Designing an antibody Fv against Pseudomonas aeruginosa PA2024

The target is the uncharacterized protein PA2024, or possibly one domain of it: MSPTLTHLALHVPDLDACIAFYETFCGMRVIHRRPGKGSQIVWMAEPGQEQRFIFVIMPGGQPRNLASDDYSHFGFALSSRAAVDDLARRAEAAGCLVWAPRDEPYPVGYYCGLRDPAGNYVEFSYGQPLGPGSEALPIP

The starting antibody Fv is: VH: EVTLKESGPALVKPTQTLTLTCTFSGFSLDNVYNRVGWIRQPPGKALEWLANILFGDLKRYNPSLKNRLTISKDTSKNQVVLTMTNMDPVDTATYYCARRYGGYDIVWGQGTMVTVSS VL: DIQMTQSPSSLSASVGDRVTITCLASEDISNQLAWYQQKPGKAPKLLIYAADKLQSGVPSRFSGSGSGTDYTLTISSLQPEDFATYYCQQSLDSVLTFGGGTKVEIK

Residues are numbered sequentially along each chain, not by an antibody scheme. All structures and binding effects here are inferred by computation rather than observed.

The site combines a nonpolar patch, an acidic stretch and neighbouring loops. At the start, heavy-chain CDR-H1 lies against target F25, A94, C96 and P117, while CDR-H2 covers the helix carrying target A17, A20 and F21. Heavy-chain arginines pair with target D14 and D16, CDR-H3 reaches target P13 and G61, and the light chain meets target Q40 and P59. Each step is compared with the baseline, the best design so far.

Step 1. Heavy-chain N31L puts leucine in place of a CDR-H1 asparagine that rests against target A94. The design ranks lower, and the edit is dropped. No reliable pose emerges, so contacts cannot explain the loss. The two side chains are similar in size, which suggests that the polar amide matters.

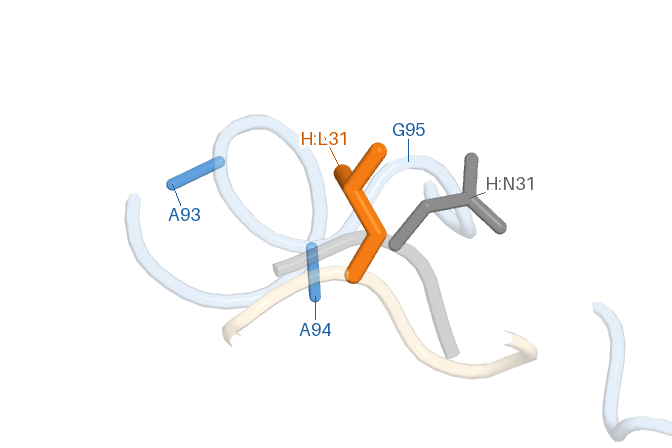
Heavy-chain N31L beside target A93, A94 and G95, with the old side chain gray, the new one orange and target residues blue. In every panel, a dashed line is a polar contact in that particular model; some don't hold up in repeat predictions, and the text doesn't count them.

Step 2. Heavy-chain V32M lengthens a side chain that sits against target F25 and C96, at a position whose backbone hydrogen-bonds to that of target A94. This is predicted to weaken binding, so valine stays. The new placement is uncertain, but methionine may need more room than this close backbone approach allows.

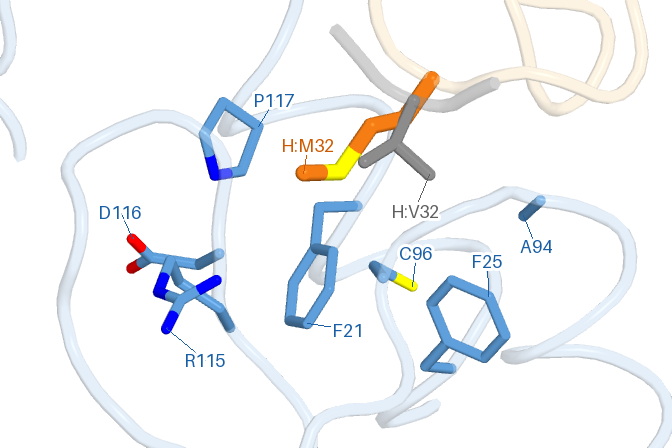
Heavy-chain V32M among target F21, F25, A94, C96 and P117.

Step 3. Heavy-chain N31Y brings an aromatic ring to the position touching target A94. It scores below the baseline and is discarded. The complex is not modelled with confidence, though tyrosine, like leucine, may be a poor substitute for a small polar residue in this loop.

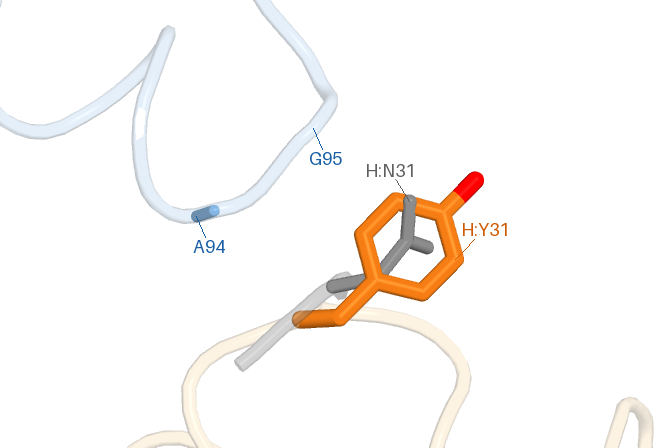
Heavy-chain N31Y near target A94 and G95.

Step 4. Heavy-chain G56N adds a side chain in CDR-H2, where glycine makes no consistent contact with the target. The result is expected to be a stronger binder and becomes the baseline. The asparagine lies against target A20, probably helping by covering more of the helix. Elsewhere, light-chain Q32 picks up target G60, while heavy-chain F55 loses target F21.

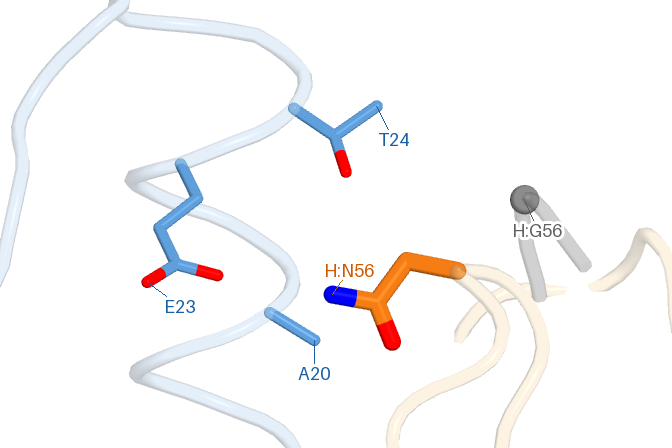
Heavy-chain G56N alongside target A20, E23 and T24.

Step 5. Heavy-chain V32W and N56W replace both the valine against target F25 and C96 and the asparagine on target A20 with tryptophan. The pair ranks far lower and is not kept. Neither ring can be placed reliably. Crowding is plausible, but either edit could be responsible.

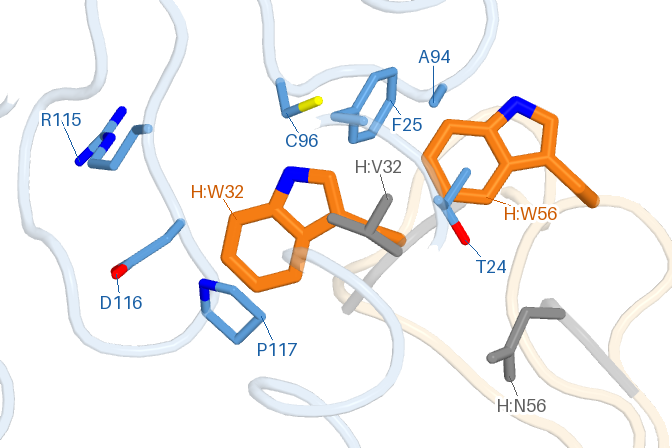
Heavy-chain V32W and N56W with target T24, F25, A94, C96 and P117.

Step 6. Heavy-chain N56Y changes the residue on target A20, while light-chain K53H changes a CDR-L2 lysine that grazes target Q62. Together they are predicted to weaken binding greatly, and the baseline stands. The pose is doubtful. A ring may fit badly against the helix, although the light-chain edit cannot be cleared of blame.

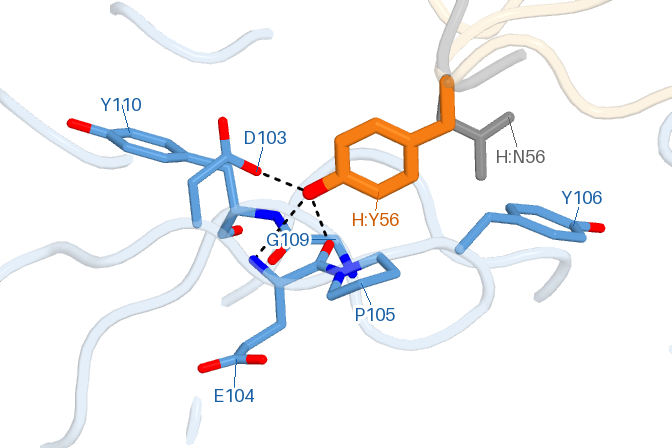
Heavy-chain N56Y, with the previous binder overlaid on the new pose, near target D103, E104, P105, Y106 and Y110.

Step 7. Heavy-chain V32F enlarges the valine facing target F25 and C96, and light-chain D28K reverses a CDR-L1 charge that, in this baseline, forms a salt bridge with target K37. The design scores far below the baseline and is set aside. There is no trustworthy pose to inspect, but both crowding by phenylalanine and repulsion between lysines are reasonable suspects.

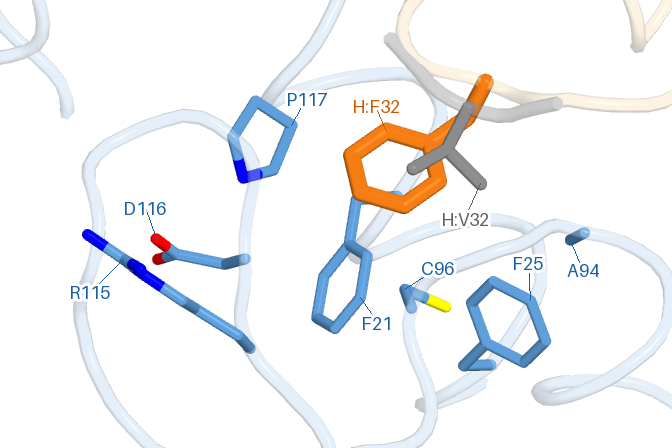
Heavy-chain V32F with target F21, F25, A94, C96 and P117.

Step 8. Heavy-chain D30N neutralizes a CDR-H1 aspartate that only brushes target A94. The ranking is essentially unchanged, so the edit is not adopted here. Asparagine makes glancing contact with target A93 and A94, and charge appears to matter little at this edge of the site.

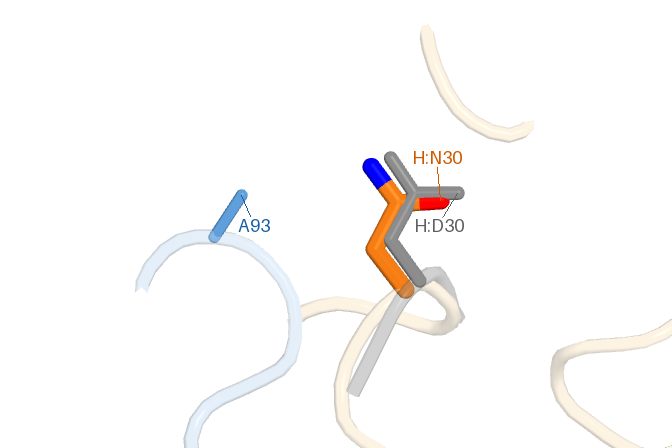
Heavy-chain D30N next to target A93.

Step 9. Heavy-chain R60H replaces a CDR-H2 arginine that pairs with target D16 but also lies near the like-charged target R33. With it, light-chain D28Q removes the charge facing target K37. This is expected to be a much weaker binder, and neither edit survives. No dependable pose is found. Giving up the salt bridges probably outweighs any relief of repulsion, though their separate worth is unknown.

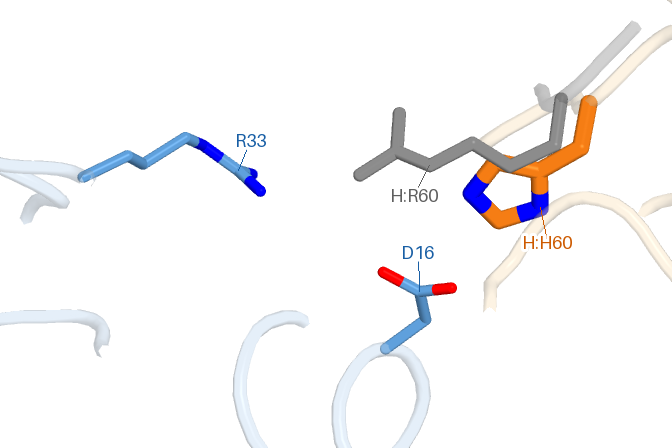
Heavy-chain R60H near target D16 and R33.

Step 10. Heavy-chain Y33Q removes a CDR-H1 tyrosine that lies on target C96 and P117 and hydrogen-bonds to the backbone of target R115. It scores about level with the baseline, which keeps tyrosine. Glutamine holds only the contact with target P117. Heavy-chain V32 trades target F25 for P117, and heavy-chain Y104 engages target P13 and the backbone of G61, so gains elsewhere may offset the missing ring.

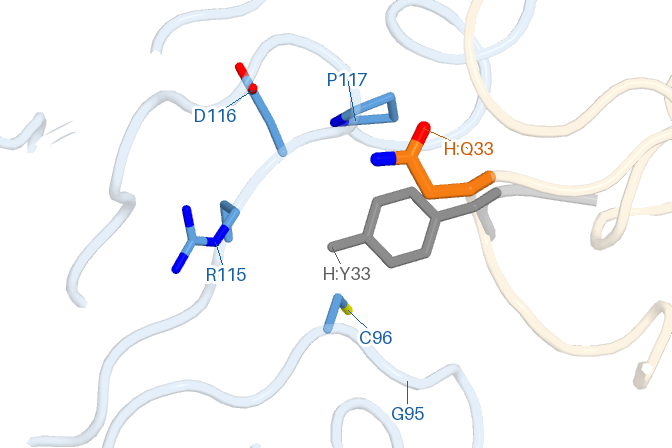
Heavy-chain Y33Q with target C96, R115 and P117.

Step 11. Heavy-chain G102A adds a methyl group to a CDR-H3 glycine with no persistent target contact. The design ranks higher and is carried forward. Alanine only skims target P63, and light-chain E27 gains a contact with target G38. These contacts explain little; alanine may instead help by restricting the loop's flexibility.

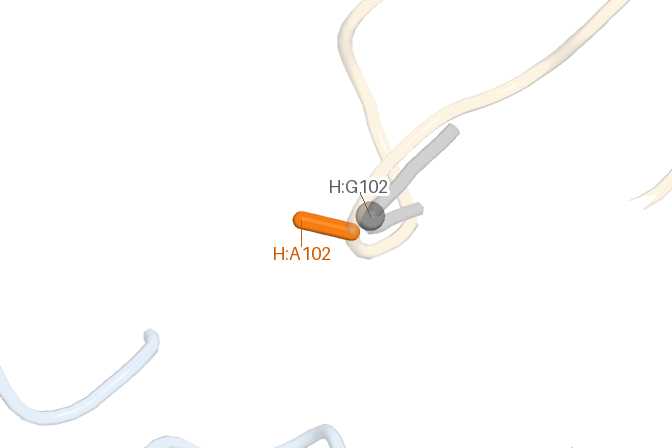
Heavy-chain G102A, with no target residue near enough to be drawn.

Step 12. Heavy-chain R35A removes the CDR-H1 salt bridge to target D14, and heavy-chain A102S adds a hydroxyl to the alanine skimming target P63. Predicted binding hardly changes, and the baseline is retained. Heavy-chain A35 has no stable partner on the target, while S102 lightly touches target P13 and D14. The backbone of heavy-chain G103 now hydrogen-bonds to target D14, and heavy-chain V32 and F55 add packing on target A94 and F25, respectively. These gains may compensate for the lost bridge.

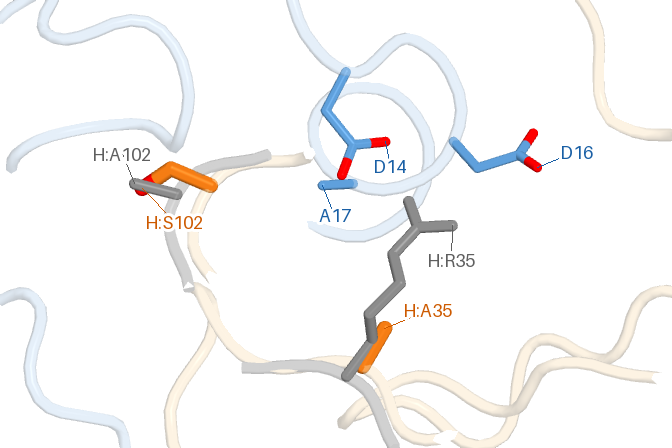
Heavy-chain R35A and A102S with target D14, D16 and A17.

Step 13. Heavy-chain L54Y replaces a CDR-H2 leucine lying over target D16 and A17. The edit is predicted to strengthen binding and joins the baseline. Tyrosine preserves those contacts and reaches target D14, packing against it and forming a hydrogen bond. Next door, heavy-chain F55 gains target F21 and F25. A ring with a polar tip seems to suit this acidic stretch, and it may also help seat its neighbour in the nonpolar patch.

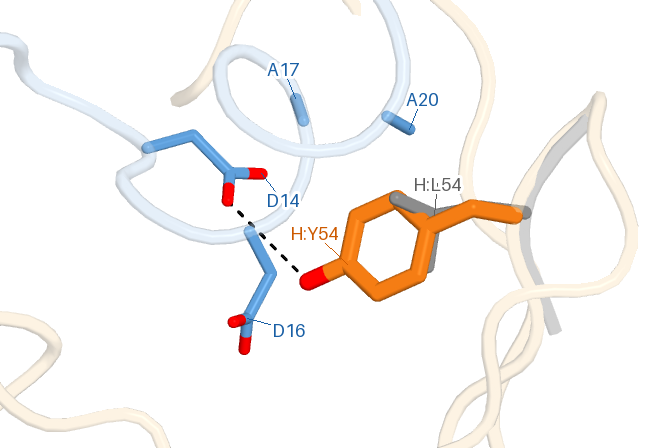
Heavy-chain L54Y beside target D14, D16, A17 and A20.

Step 14. Heavy-chain N31L and N56L exchange two asparagines for leucines, the first now just brushing target A94 and G95, the second resting on target A20. The design ranks far lower, and both asparagines remain. Its binding geometry is unresolved. Heavy-chain N31L was already unfavorable alone, so it likely contributes, but the share due to N56L is unclear.

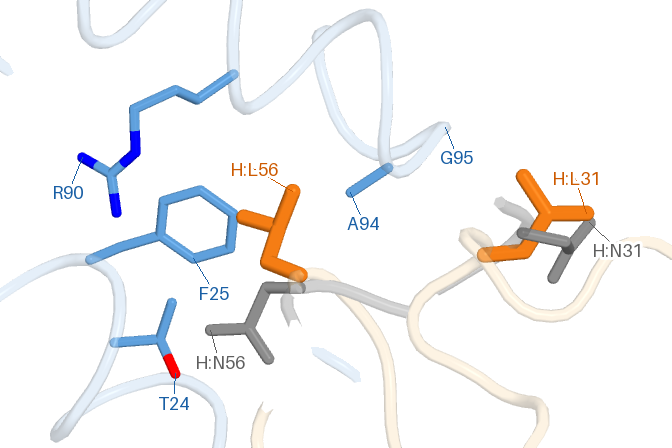
Heavy-chain N56L and N31L, with the previous binder overlaid on the new pose, near target T24, F25, R90, A94 and G95.

Step 15. Heavy-chain V32Y alters the valine now nestled among target F21, F25 and C96, its backbone still bonded to target A94. It scores far below the baseline and is rejected. Although the pose is unreliable, this edit comes alone and so pins the loss on this position. As with methionine, the likeliest reading is too little room.

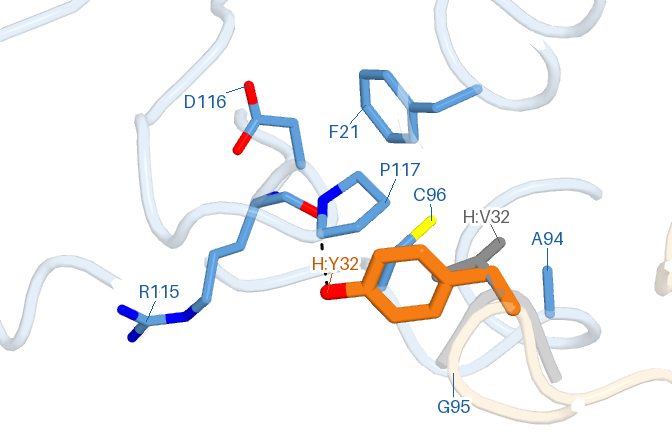
Heavy-chain V32Y among target F21, A94, C96 and P117.

Step 16. Light-chain Q32K replaces a CDR-L1 glutamine that touches target G60 and hydrogen-bonds to the backbone of target G61. The design ranks about the same, so glutamine stays. Lysine lies along target P59 and G60 and bonds to the P59 backbone instead. Heavy-chain N56 gains hydrogen bonds to target A20 and T24, as does heavy-chain R100 to target P13, while light-chain E27 and S94 let go of target G38 and D16. The exchanges apparently cancel.

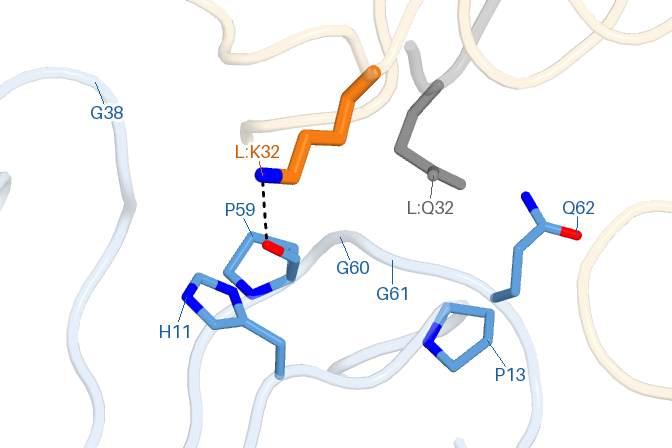
Light-chain Q32K with target P13, P59, G60 and G61.

Step 17. Heavy-chain D30N, at the fringe near target A94, returns alongside light-chain L92Y, which replaces a CDR-L3 leucine against target G38, S39 and P59. The pair is expected to give a stronger binder, and both edits are kept. Tyrosine packs against target Q40 and P59, the asparagine grazes target A93 and A94, and light-chain E27 loses target G38. Since D30N was neutral on an earlier baseline, the tyrosine is the likelier contributor, perhaps because a flat ring fits well against proline, but it is not tested alone.

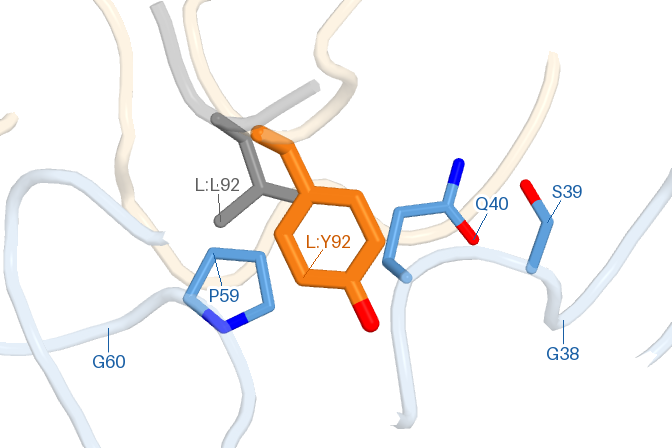
Light-chain L92Y near target G38, S39, Q40, P59 and G60.

Step 18. Heavy-chain D105G removes a CDR-H3 aspartate with no lasting target contact, and light-chain D93S shortens a CDR-L3 aspartate that touches and hydrogen-bonds to target Q40. The design scores above the baseline and replaces it. Glycine makes no steady contact either, and serine touches target Q40 without the hydrogen bond. Heavy-chain R100 now forms a salt bridge with target D14 and bonds to the backbone of target P13, while heavy-chain N56 bonds to target T24. In exchange, heavy-chain Y54 loses its bond to target D14, and heavy-chain Y104 leaves target P63. Shedding negative charge may free the arginine or ease the approach to the acidic stretch, but neither edit can be credited alone.

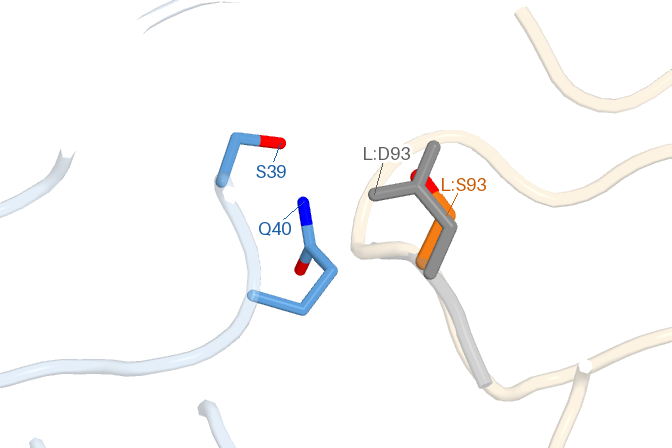
Light-chain D93S beside target S39 and Q40.

Step 19. Heavy-chain Y54R puts a positive charge in place of the ring over target D16 and A17, and heavy-chain N56Y replaces the asparagine engaging target A20 and T24. The edits are predicted to weaken binding sharply and are dropped. No convincing pose results. Arginine might look suited to the nearby aspartates, but losing the ring, the amide or both may cost more than the charge offers.

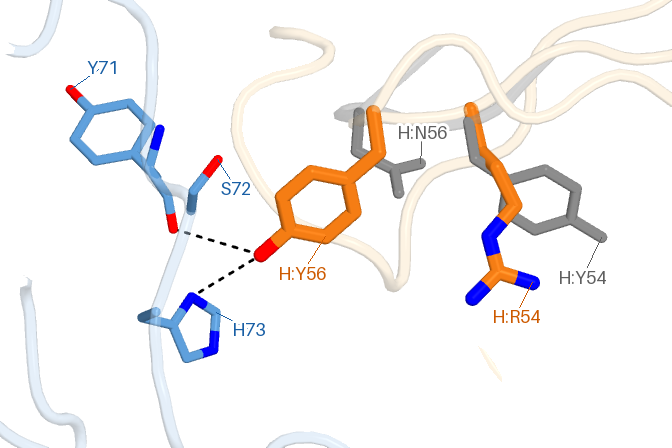
Heavy-chain N56Y and Y54R, with the previous binder overlaid on the new pose, near target Y71, S72 and H73.

The best design overall is the one from step 18: VH: EVTLKESGPALVKPTQTLTLTCTFSGFSLNNVYNRVGWIRQPPGKALEWLANIYFNDLKRYNPSLKNRLTISKDTSKNQVVLTMTNMDPVDTATYYCARRYAGYGIVWGQGTMVTVSS VL: DIQMTQSPSSLSASVGDRVTITCLASEDISNQLAWYQQKPGKAPKLLIYAADKLQSGVPSRFSGSGSGTDYTLTISSLQPEDFATYYCQQSYSSVLTFGGGTKVEIK

It carries heavy-chain D30N, L54Y, G56N, G102A and D105G, with light-chain L92Y and D93S. It ranks far higher than the start, and its interface is predicted with confidence.

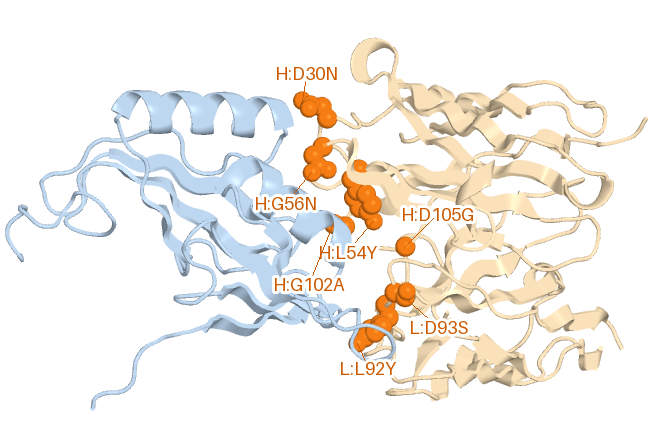
The whole final complex, with the target pale blue, the binder pale orange and side chains that differ from the start as orange spheres.

On the nonpolar patch, the predictions favor a compact valine at heavy-chain 32, against target F21, F25 and C96, with heavy-chain F55 covering the adjoining helix. They favor tyrosine over leucine at heavy-chain 54, and asparagine at heavy-chain 56, where it meets target A20 and T24. Heavy-chain Y33 covers target C96 and P117, although glutamine is tolerated there.

Around the acidic stretch, the favored design pairs heavy-chain R60 with target D16 and heavy-chain R100 with target D14, has alanine rather than glycine at heavy-chain 102, and carries fewer aspartates. Heavy-chain R35 appears dispensable, at least alongside A102S. On the target's loops, the light chain supplies an aromatic Y92 against target Q40 and P59, small polar S93 and S94 beside target Q40, and a hydrogen-bond donor at position 32 for the target backbone.

The predictions argue against enlarging heavy-chain V32 or putting leucine or tyrosine at heavy-chain 31. They also disfavor hydrophobic or aromatic replacements for heavy-chain N56, and removing the charges of heavy-chain R60 and light-chain D28 together, though that evidence comes only from paired edits.